The binder covers one face of NEDD8, where greasy side chains on the strands lie beside a glycine-containing loop, with basic residues close by and a flexible tail at the chain's end. NEDD8 is a ubiquitin-like protein, best known for being attached to cullins. The binder is a nanobody, a single antibody domain that meets its target mainly through three loops, CDR1, CDR2 and CDR3, carried on a framework.

Target, NEDD8: MLIKVKTLTGKEIEIDIEPTDKVERIKERVEEKEGIPPQQQRLIYSGKQMNDEKTAADYKIQGGSVLHLVLALRGGVARP

Starting nanobody: EVQLVESGGGLVQAGGSLRLSCVASGITISNHAMAWYRQPPGNERDWVATIIGGETFYADSVKGRFTVSRDNAKNTLYLQMNSLEPEDTATYYCWDINELIWGQGTLVTVSS

Computed backbone of the complex, before any changes:
């Protein structure tokens, strides 16, 4: 299924994913198109940051869904 | 020093309104993805609202009652809270998604 990834600068890219793809795999497809390492990517769907270990189906992502890409200054997860 | 400082919390009766502010210093948040979270007493921190560019998103429990916005000239994120319910009682935190920085929190108490 085709989904859109939108950056804070307004750039949109399309990627092809499966419902069973984990978020970490989605980040790899973004890397293939944009050259951004997955460790620097934060993906957000419907306002919530996505967990690498969950799948597109877990977030109920469908064809035409829009994800937001936010670039981290440092790789890794949110600090407490 | 980089800081997010929340304010505007307090005690309010059910049905009332409050406006929370989160002032950023040491960074500019105008083009950042920003969020509000809340932590009810004795509970985990829950997502409330997110602003990304010109788009806003809300948890189901607050849709239609809360509005997130920002004023870039003041480097400030806002949360307008209307029709408050006792279940909205929590410490509210500002979160910068780009920087991974939390504010210190502001307490909102809604009495019946």
């Amino acid at each position: 299924m085709l989904i859109k990834v939108k950056t804070l600068t307004g750039k949109e890219i399309e990627i092809d994913i499966e419902p069973t793809d984990k978020v970490e795999r989605i980040k790899e497809r973004v890397e293939e198109k944009e050259g951004i390492p997955p460790q620097q990517q934060r993906l957000i769907y419907s306002g919530k940051q996505m967990n690498d270990e969950k799948t597109a189906a877990d977030y109920k992502i469908q064809g035409g869904s829009v994800l937001h890409l936010v670039l981290a200054l440092r790789g890794g997860v949110a600090r407490p | 020093e980089v800081q997010l400082v929340e304010s505007g919390g307090g005690l309010v009766q059910a049905g009332g309104s409050l406006r929370l502010s989160c002032v950023a210093s040491g960074i500019t948040i105008s083009n950042h993805a920003m969020a509000w979270y809340r932590q009810p007493p004795g509970n985990e921190r829950d997502w409330v609202a997110t602003i990304i560019g010109g788009e806003t998103f809300y948890a189901d429990s607050v849709k239609g009652r809360f509005t997130v916005s920002r004023d870039n000239a003041k480097n400030t994120l806002y949360l307008q809270m209307n029709s408050l319910e006792p279940e909205d009682t929590a410490t509210y935190y500002c979160w910068d998604i780009n920087e991974l920085i939390w504010g210190q929190g502001t307490l909102v108490t809604v009495s019946s």

Residues are numbered sequentially along each chain, not by an antibody scheme. Both the structures and the binding effects described here are computed; plausible as they may be, none has been measured.

In the starting model, the framework residue W47 and the CDR2 residue T50 each hydrogen-bond to the backbone of the target's G47. Also in CDR2, I52 rests on the target's I44 and H68, E55 hydrogen-bonds to H68, and F57 covers S46, G47 and H68. In CDR3, I97 lies against I44 and V70 while its backbone hydrogen-bonds to R42. Its neighbors N98, E99 and L100 meet V70, L73 and R42 respectively. Each candidate below changes two binder residues in the parent sequence, the best design so far.

## Candidate 1: F57K and N98L

The swaps are F57K in CDR2 and N98L in CDR3. Together they make the modelled interaction much weaker, and the parent sequence stays as it is. In the parent, F57 spreads over the target's S46, G47 and H68, while N98 sits against V70. The model finds no trustworthy placement for K57 or L98, so their new contacts can't be read. One likely problem is that lysine replaces an aromatic surface with a charged, flexible chain, but the pair doesn't show how much N98L contributes.

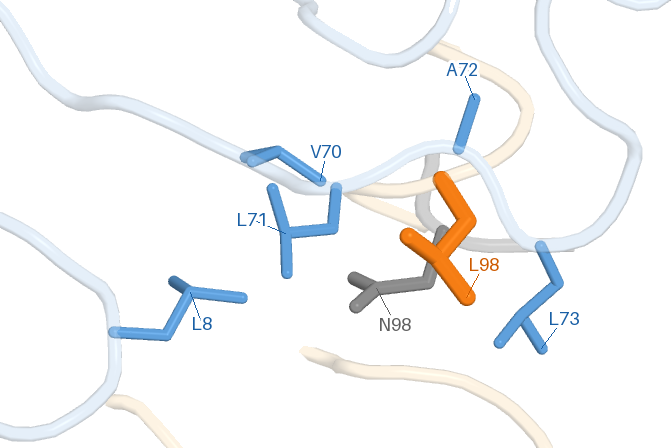
N98L beside the target's V70, L71 and L73, with the old side chain gray, the new one orange and the target's residues blue. Only one of the repeated predictions is pictured each time, with dashes for its possible hydrogen bonds; the text follows the consensus of the predictions, so the two can differ.

## Candidate 2: I52A and N98D

Here I52A trims a CDR2 side chain and N98D puts an acid in CDR3. The predicted effect is strongly negative, so neither swap is kept. I52 normally lies on the target's I44 and H68, and N98 on V70. Neither replacement can be placed with any confidence. Alanine is much smaller than isoleucine, so it probably gives up greasy contact, though the aspartate may be equally to blame.

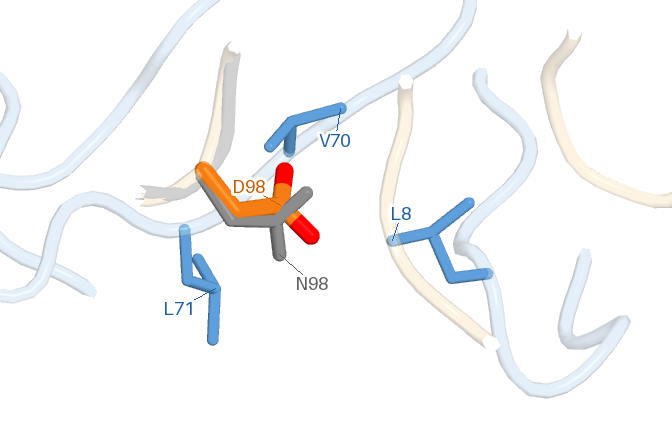
N98D laid onto the earlier design's pose, near the target's L8, V70 and L71.

## Candidate 3: I52L and N98D

This pair keeps the aspartate of the previous candidate but joins it to I52L, a swap between two greasy side chains of equal size. Computed binding again goes down by a large margin, and the parent sequence is unchanged. The positions at stake are the same: I52 over I44 and H68, N98 against V70. Again the model offers no reliable arrangement for the new residues. A charge facing greasy V70 is a reasonable suspect in both candidates, but neither tests N98D alone.

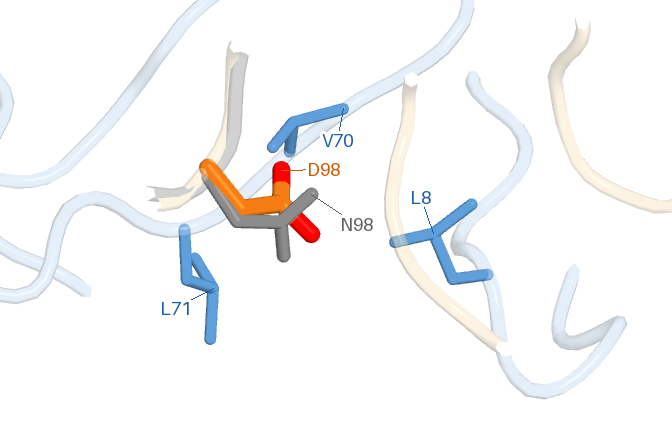
N98D laid onto the earlier design's pose, with the target's L8, V70 and L71 drawn.

## Candidate 4: E55A and L100F

E55A shortens a CDR2 side chain, and L100F puts an aromatic ring in CDR3. By the score, this candidate is far inferior to the parent sequence, which is retained. E55 had hydrogen-bonded to the target's H68, and L100 had rested on R42. The model is unsure where A55 and F100 go. Alanine's side chain cannot hydrogen-bond, so losing the link to H68 may be part of the cost; the effect of the larger ring at 100 can't be separated from it.

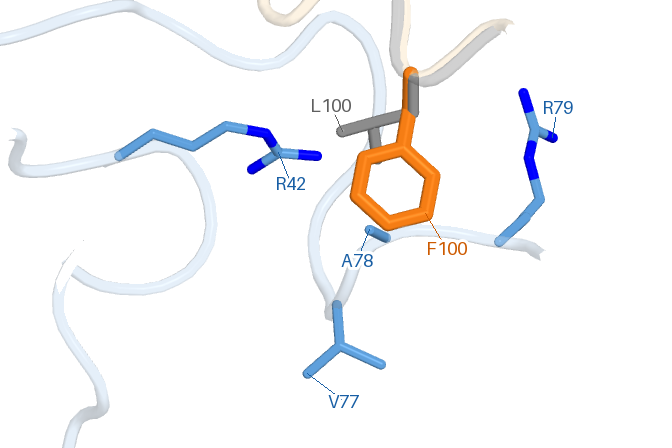
L100F laid onto the earlier design's pose, near the target's R42, V77, A78 and R79.

## Candidate 5: I97Y and N98M

Two neighbors in CDR3 change together, I97Y and N98M. The modelled interface improves, and both swaps enter the parent sequence. Y97 still rests on the target's I44 and adds a side-chain hydrogen bond to the backbone of G47, but it gives up I97's contact with V70 and its backbone bond to R42. M98 reaches L8, V70 and L73, where N98 had met only V70, and it pairs backbone to backbone with L73. Elsewhere, the binder's A33 gains V70 while I52 loses I44. Methionine's longer, greasier chain probably suits this patch, though the gain belongs to the pair.

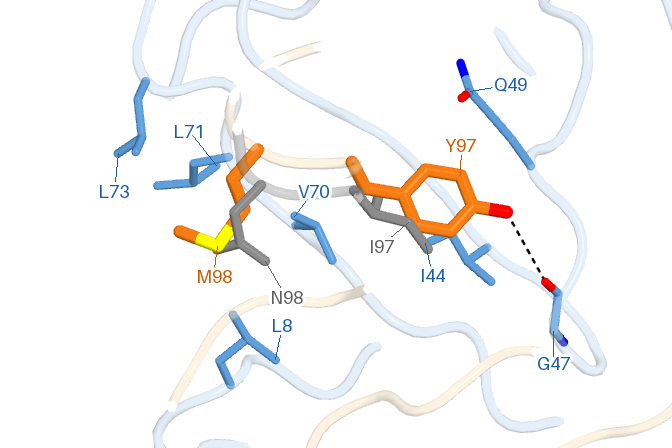
I97Y and N98M beside the target's I44, G47, V70 and L73.

## Candidate 6: F57L and Y97W

F57L removes an aromatic ring from CDR2, and Y97W enlarges the one in CDR3. Against the parent sequence, the modelled interaction gets much weaker, so Y97 and F57 both remain. F57 covers the target's S46, G47 and H68; Y97 lies on I44 and hydrogen-bonds to the backbone of G47. No dependable position emerges for either new residue. Tryptophan may simply be too bulky for the space tyrosine fills, but the loss of F57's ring is a rival explanation.

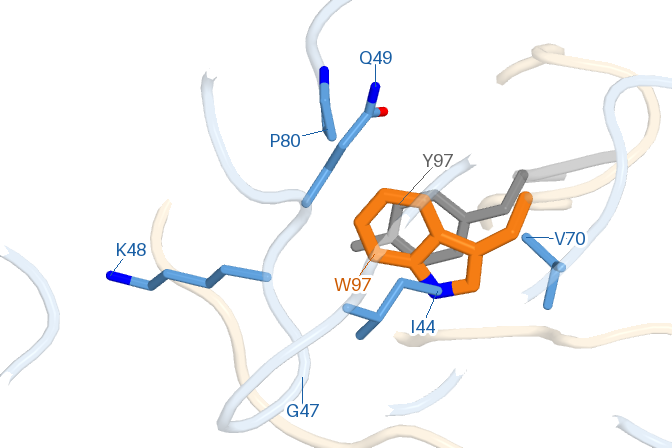
Y97W near the target's I44, G47, Q49 and P80.

## Candidate 7: A33G and I52T

A33G in CDR1 and I52T in CDR2 both reduce greasy surface. Computed binding goes down sharply, and the parent sequence keeps A33 and I52. There, A33 sits against the target's V70, while I52 rests on L8 and H68. The model can't place G33 or T52 with confidence. Threonine is more polar than isoleucine, which may suit greasy L8 poorly. Since the glycine arrives at the same time, its share is unknown.

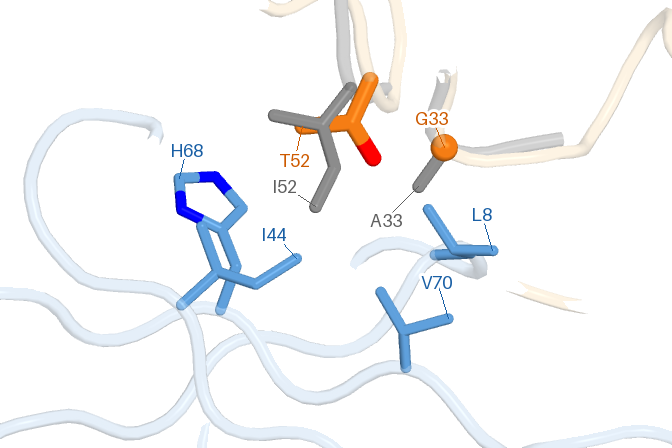
A33G and I52T laid onto the earlier design's pose, with the target's L8, I44, H68 and V70 drawn.

## Candidate 8: I52F and I101Q

I52F brings an aromatic ring into CDR2, and I101Q makes a CDR3 residue polar. The modelled interface deteriorates, plainly though not drastically, and the swaps are dropped. F52 actually touches more of the target than I52 did: T7, L8, H68, L69 and V70, rather than L8 and H68. The binder's Y37 and W95 also pick up P80, while A33 loses V70. Position 101 has no steady target contact before or after. These contacts don't explain the setback, and they show that more contact needn't mean a better prediction.

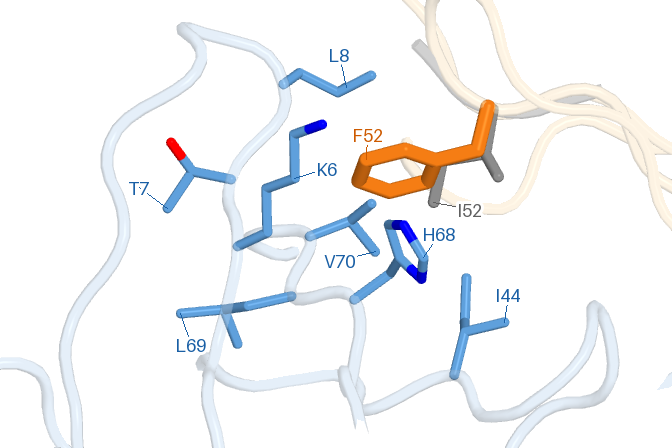
I52F among the target's T7, L8, H68, L69 and V70.

## Candidate 9: M98Q and L100S

In CDR3, M98Q and L100S each replace a greasy side chain with a polar one. The predicted effect is positive, and both swaps are carried forward. Q98 keeps the target's V70 and L73, including the backbone pairing with L73, but loses L8. S100 hydrogen-bonds to R42, where L100 had only rested against it. Around them, the binder's Y37 and W95 now meet P80, and Y97's backbone bonds to R42. A polar serine probably suits charged R42 better than leucine does, but M98Q may matter as well.

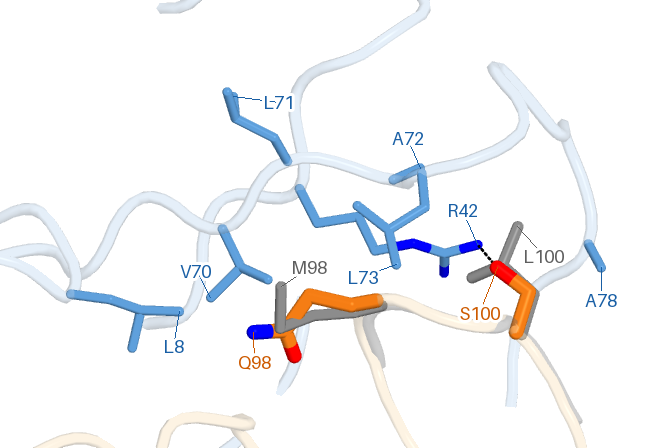
M98Q and L100S beside the target's L8, R42, V70 and L73.

## Candidate 10: N31M and E99A

N31M lies in CDR1, and E99A removes a charge from CDR3. This candidate is superior by the score, so the parent sequence now carries M31 and A99 as well. At position 31, both the old and the new residue only graze the target's L8. E99 had rested on L73, which A99 merely brushes. Meanwhile the binder's H32 moves onto L73, and Q98 trades its side-chain packing on L73 for L71. Taking an acid away from greasy L73 could help, though the two swaps are not tested apart.

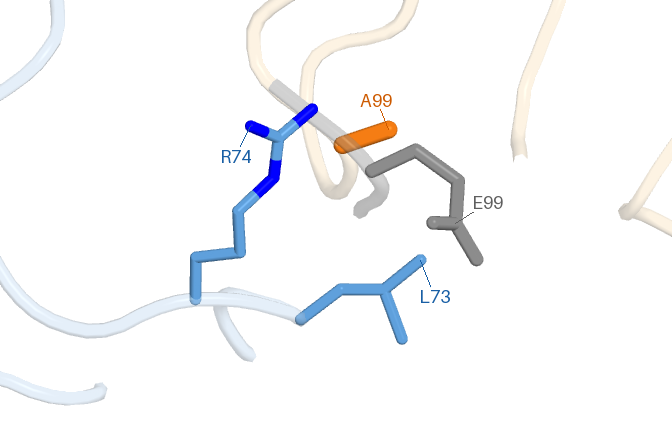
E99A near the target's L73 and R74.

## Candidate 11: Q98L and S100W

Both swaps, Q98L and S100W, put greasier side chains into CDR3. Binding is predicted to be much weaker, and Q98 and S100 stay. L98 keeps the backbone pairing with the target's L73 and covers L8, V70 and L73, where Q98 had met V70 and L71. W100 leans on R42 but no longer hydrogen-bonds to it, and the binder's H32 lets go of L73. The lost polar link to charged R42 may count for more than the added greasy contact, with Q98L's own effect left open.

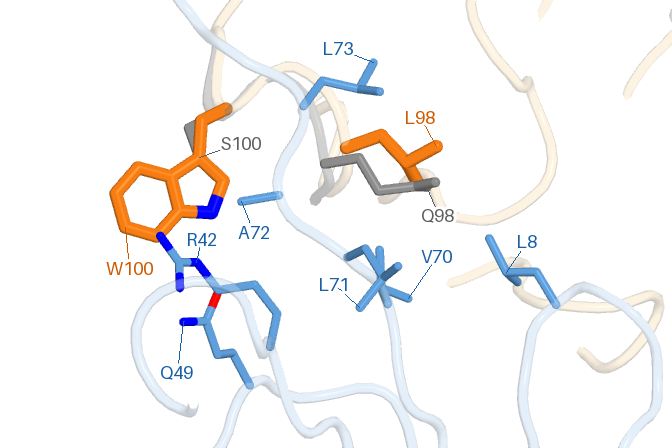
Q98L and S100W beside the target's L8, R42, V70 and L73.

## Candidate 12: E55T and Y97L

E55T takes a charge out of CDR2, while Y97L takes an aromatic ring out of CDR3. The outcome is a steep drop in computed binding; neither swap is adopted. In the current parent, E55 forms a salt bridge with the target's K6 and a hydrogen bond to H68, whereas T55 only skims H68. Y97 touches I44, Q49 and P80, with hydrogen bonds to R42 and the backbone of G47; L97 keeps only I44. Threonine has no charge to offer K6, a likely loss, but the damage at 97 happens alongside it.

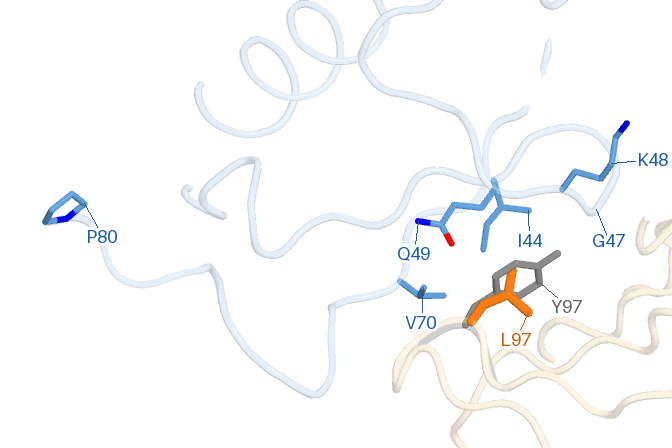
Y97L near the target's I44, G47, Q49 and P80.

## Candidate 13: W95F and S100I

W95F shrinks one CDR3 aromatic, and S100I makes its neighbor farther along the loop greasy. The modelled interface deteriorates badly, leaving the parent sequence in place. W95 rests on the target's R79 and P80, but F95 has no lasting contact. I100 lies against R42 without S100's hydrogen bond. Two more contacts vanish: the binder's H32 with L73 and Y37 with P80. Phenylalanine's smaller ring may not span the gap to the tail, though S100I clouds the verdict.

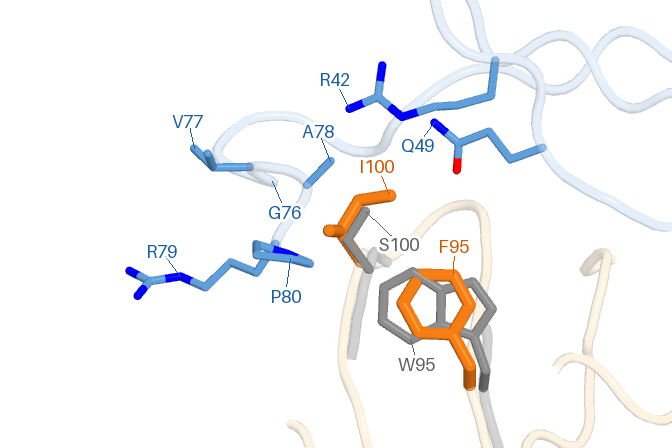
W95F and S100I beside the target's R42, A78, R79 and P80.

## Candidate 14: E55R and Q98N

E55R reverses a charge in CDR2, and Q98N shortens a CDR3 side chain. By the score the result is far inferior, and the parent sequence stands. E55's salt bridge with the target's K6 disappears, and R55 scarcely meets H68. N98 keeps the backbone pairing with L73 and hydrogen-bonds to the backbone of L71, but no longer covers V70. The binder's Y37 loses P80 and W95 loses R79. Arginine and K6 are both positive, so repulsion is a plausible cost, although Q98N may add its own.

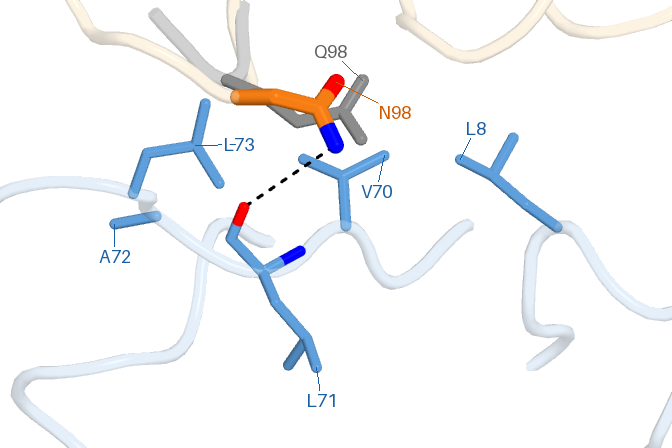
Q98N near the target's V70, L71 and L73.

## Candidate 15: A33V and I52V

A33V enlarges a CDR1 side chain, and I52V trims one in CDR2. Their predicted effect is strongly negative, so the parent sequence doesn't change. V33 settles firmly on the target's L8, I44 and V70, which A33 only brushes. V52 holds H68 but loses L8, and the salt bridge between the binder's E55 and K6 is gone. Valine's shorter chain may explain the lost contact with L8; whether that or the bulkier residue 33 drives the result is unclear.

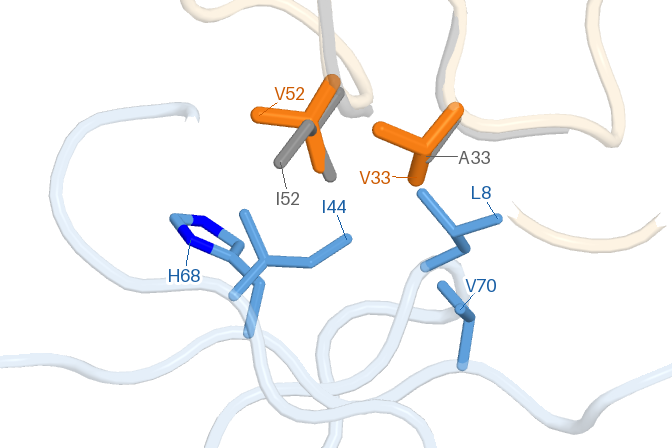
A33V and I52V beside the target's L8, I44, H68 and V70.

## Candidate 16: S100I and A99K

Within CDR3, A99K adds a positive charge and S100I a greasy branch. The modelled interaction becomes much weaker, and A99 and S100 are kept. K99 lies along the target's L73, which A99 barely reaches, and I100 covers R42 and A78 but lacks the hydrogen bond to R42. The binder's H32 loses L73, and W95 loses R79. A charged lysine is probably a poor match for greasy L73, but S100I is present too.

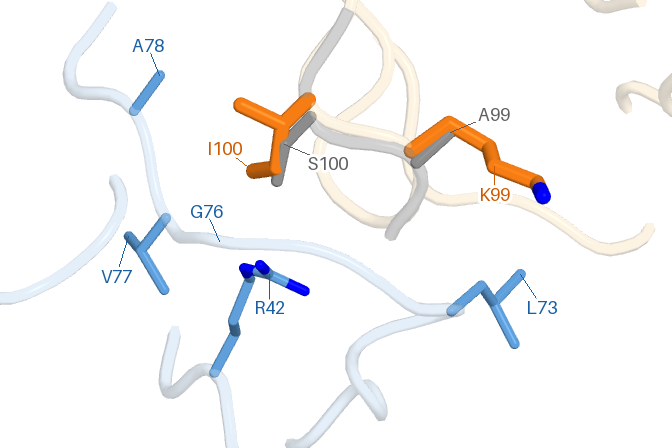
A99K and S100I near the target's R42, L73 and A78.

## Candidate 17: I27F and F57G

I27F places a ring in CDR1, while F57G strips one from CDR2. Computed binding falls heavily, and the parent sequence is retained. F57's contacts with the target's S46, G47 and H68 disappear, and F27 loses even the light touch I27 had on L73. The neighborhood shifts as well: the binder's W47 and T50 lose their hydrogen bonds to the backbone of G47, while Y37 gains one. Glycine has no side chain to cover this loop, a likely reason for the loss, though I27F isn't ruled out.

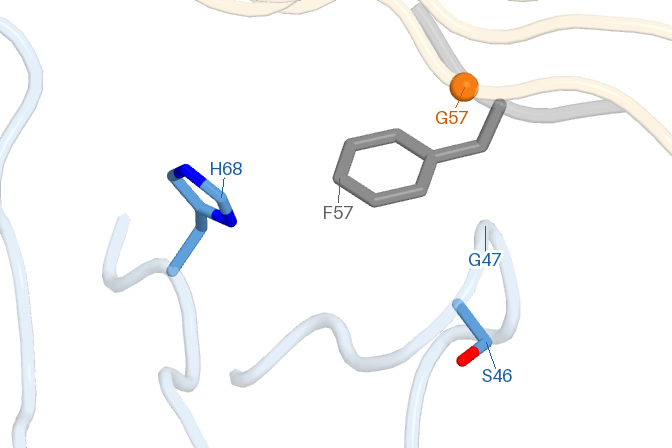
F57G beside the target's S46, G47 and H68.

## Candidate 18: A33G and Y97F

A33G trims CDR1, and Y97F removes only the hydroxyl from a CDR3 ring. The modelled interface holds about level, with no gain to carry forward. F97 keeps the target's I44 and Q49 but loses P80 and the hydrogen bonds to R42 and the backbone of G47. G33 touches only L8, lightly, and the binder's E55 no longer bridges to K6. Phenylalanine still offers an aromatic face, which may preserve much of what matters at 97, unless the glycine offsets a loss there.

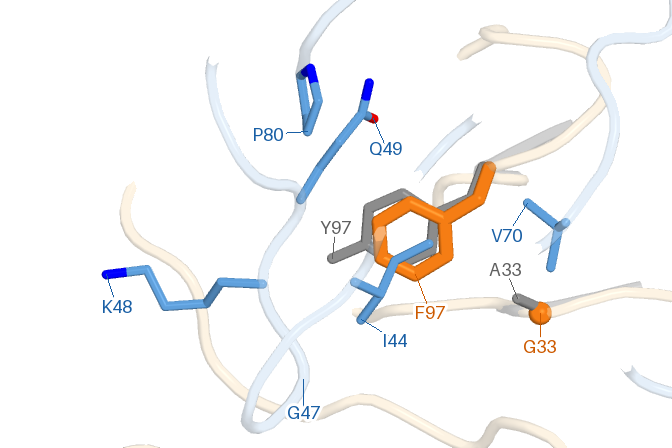
Y97F and A33G near the target's I44, G47, Q49 and P80.

## Candidate 19: I52R and Q98Y

I52R puts a charge into CDR2, and Q98Y a ring into CDR3. The predicted interaction is far weaker, and neither swap is kept. I52 rests on the target's L8 and H68; Q98 lies on V70 and L71 and pairs with L73 through the backbone. The model gives no credible placement for R52 or Y98. A charged arginine is likely a poor replacement for a greasy residue over L8, but the bulk of Y98 could also be at fault.

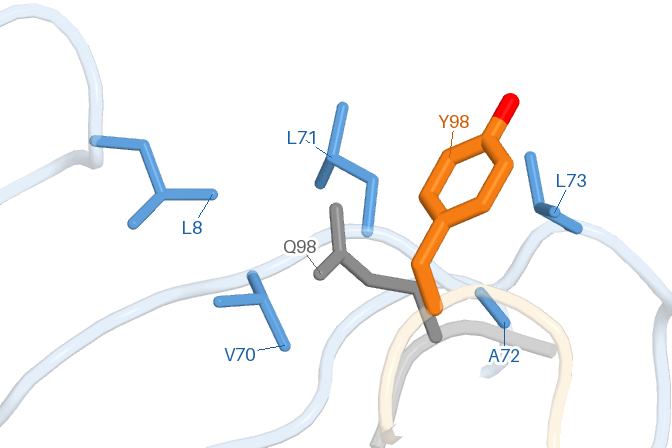
Q98Y laid onto the earlier design's pose, with the target's L8, V70, L71 and L73 drawn.

## The design that results

The overall best is the parent sequence formed at Candidate 10. It differs from the start by N31M, I97Y, N98Q, E99A and L100S, and its predicted binding is far better than the starting design's.

Final nanobody: EVQLVESGGGLVQAGGSLRLSCVASGITISMHAMAWYRQPPGNERDWVATIIGGETFYADSVKGRFTVSRDNAKNTLYLQMNSLEPEDTATYYCWDYQASIWGQGTLVTVSS

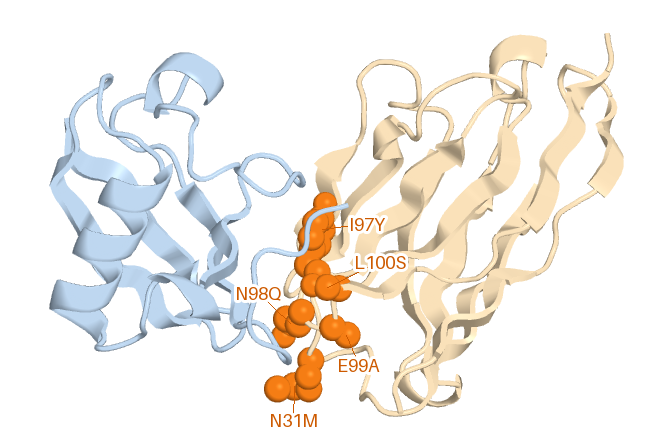
The whole final complex, with NEDD8 pale blue, the nanobody pale orange and the side chains that differ from the start shown as orange spheres.

## What this face of NEDD8 wants

Nearly every lesson here comes from paired swaps, so these are leanings in the predictions, not isolated effects.

In CDR2, the predictions favor leaving three residues alone. Position 52 wants isoleucine over the target's L8 and H68: smaller, polar, charged and aromatic replacements all lose, and so does leucine. Position 55 wants an acid near K6 and H68; alanine, threonine and arginine all fare much worse in their pairs. Position 57 wants phenylalanine across S46, G47 and H68, since lysine, leucine and glycine each accompany a large loss.

In CDR3, position 97 favors a tyrosine-sized aromatic over I44. Phenylalanine holds level, while leucine and tryptophan appear in much weaker candidates. Position 98 favors a flexible, medium-length chain beside V70: methionine and then glutamine arrive with gains, whereas leucine, aspartate and tyrosine arrive with losses, as does a return to asparagine. At 99, small, uncharged alanine looks better beside L73 than glutamate or lysine. At 100, serine's hydrogen bond to R42 seems preferable to greasy bulk, and at 95 tryptophan reaches the target's tail where phenylalanine doesn't.

The framework's W47 and CDR2's T50 hold the backbone of G47 in the final model, but neither was varied. CDR1 is less settled: M31 arrives with a gain despite scant contact, and glycine at 33 appears once in a large loss and once in a level result.

What the predictions advise against is charge against the greasy patch, loss of the acid facing K6, and extra bulk added for its own sake. Several candidates gain contacts and still score worse, so contact alone is a poor guide.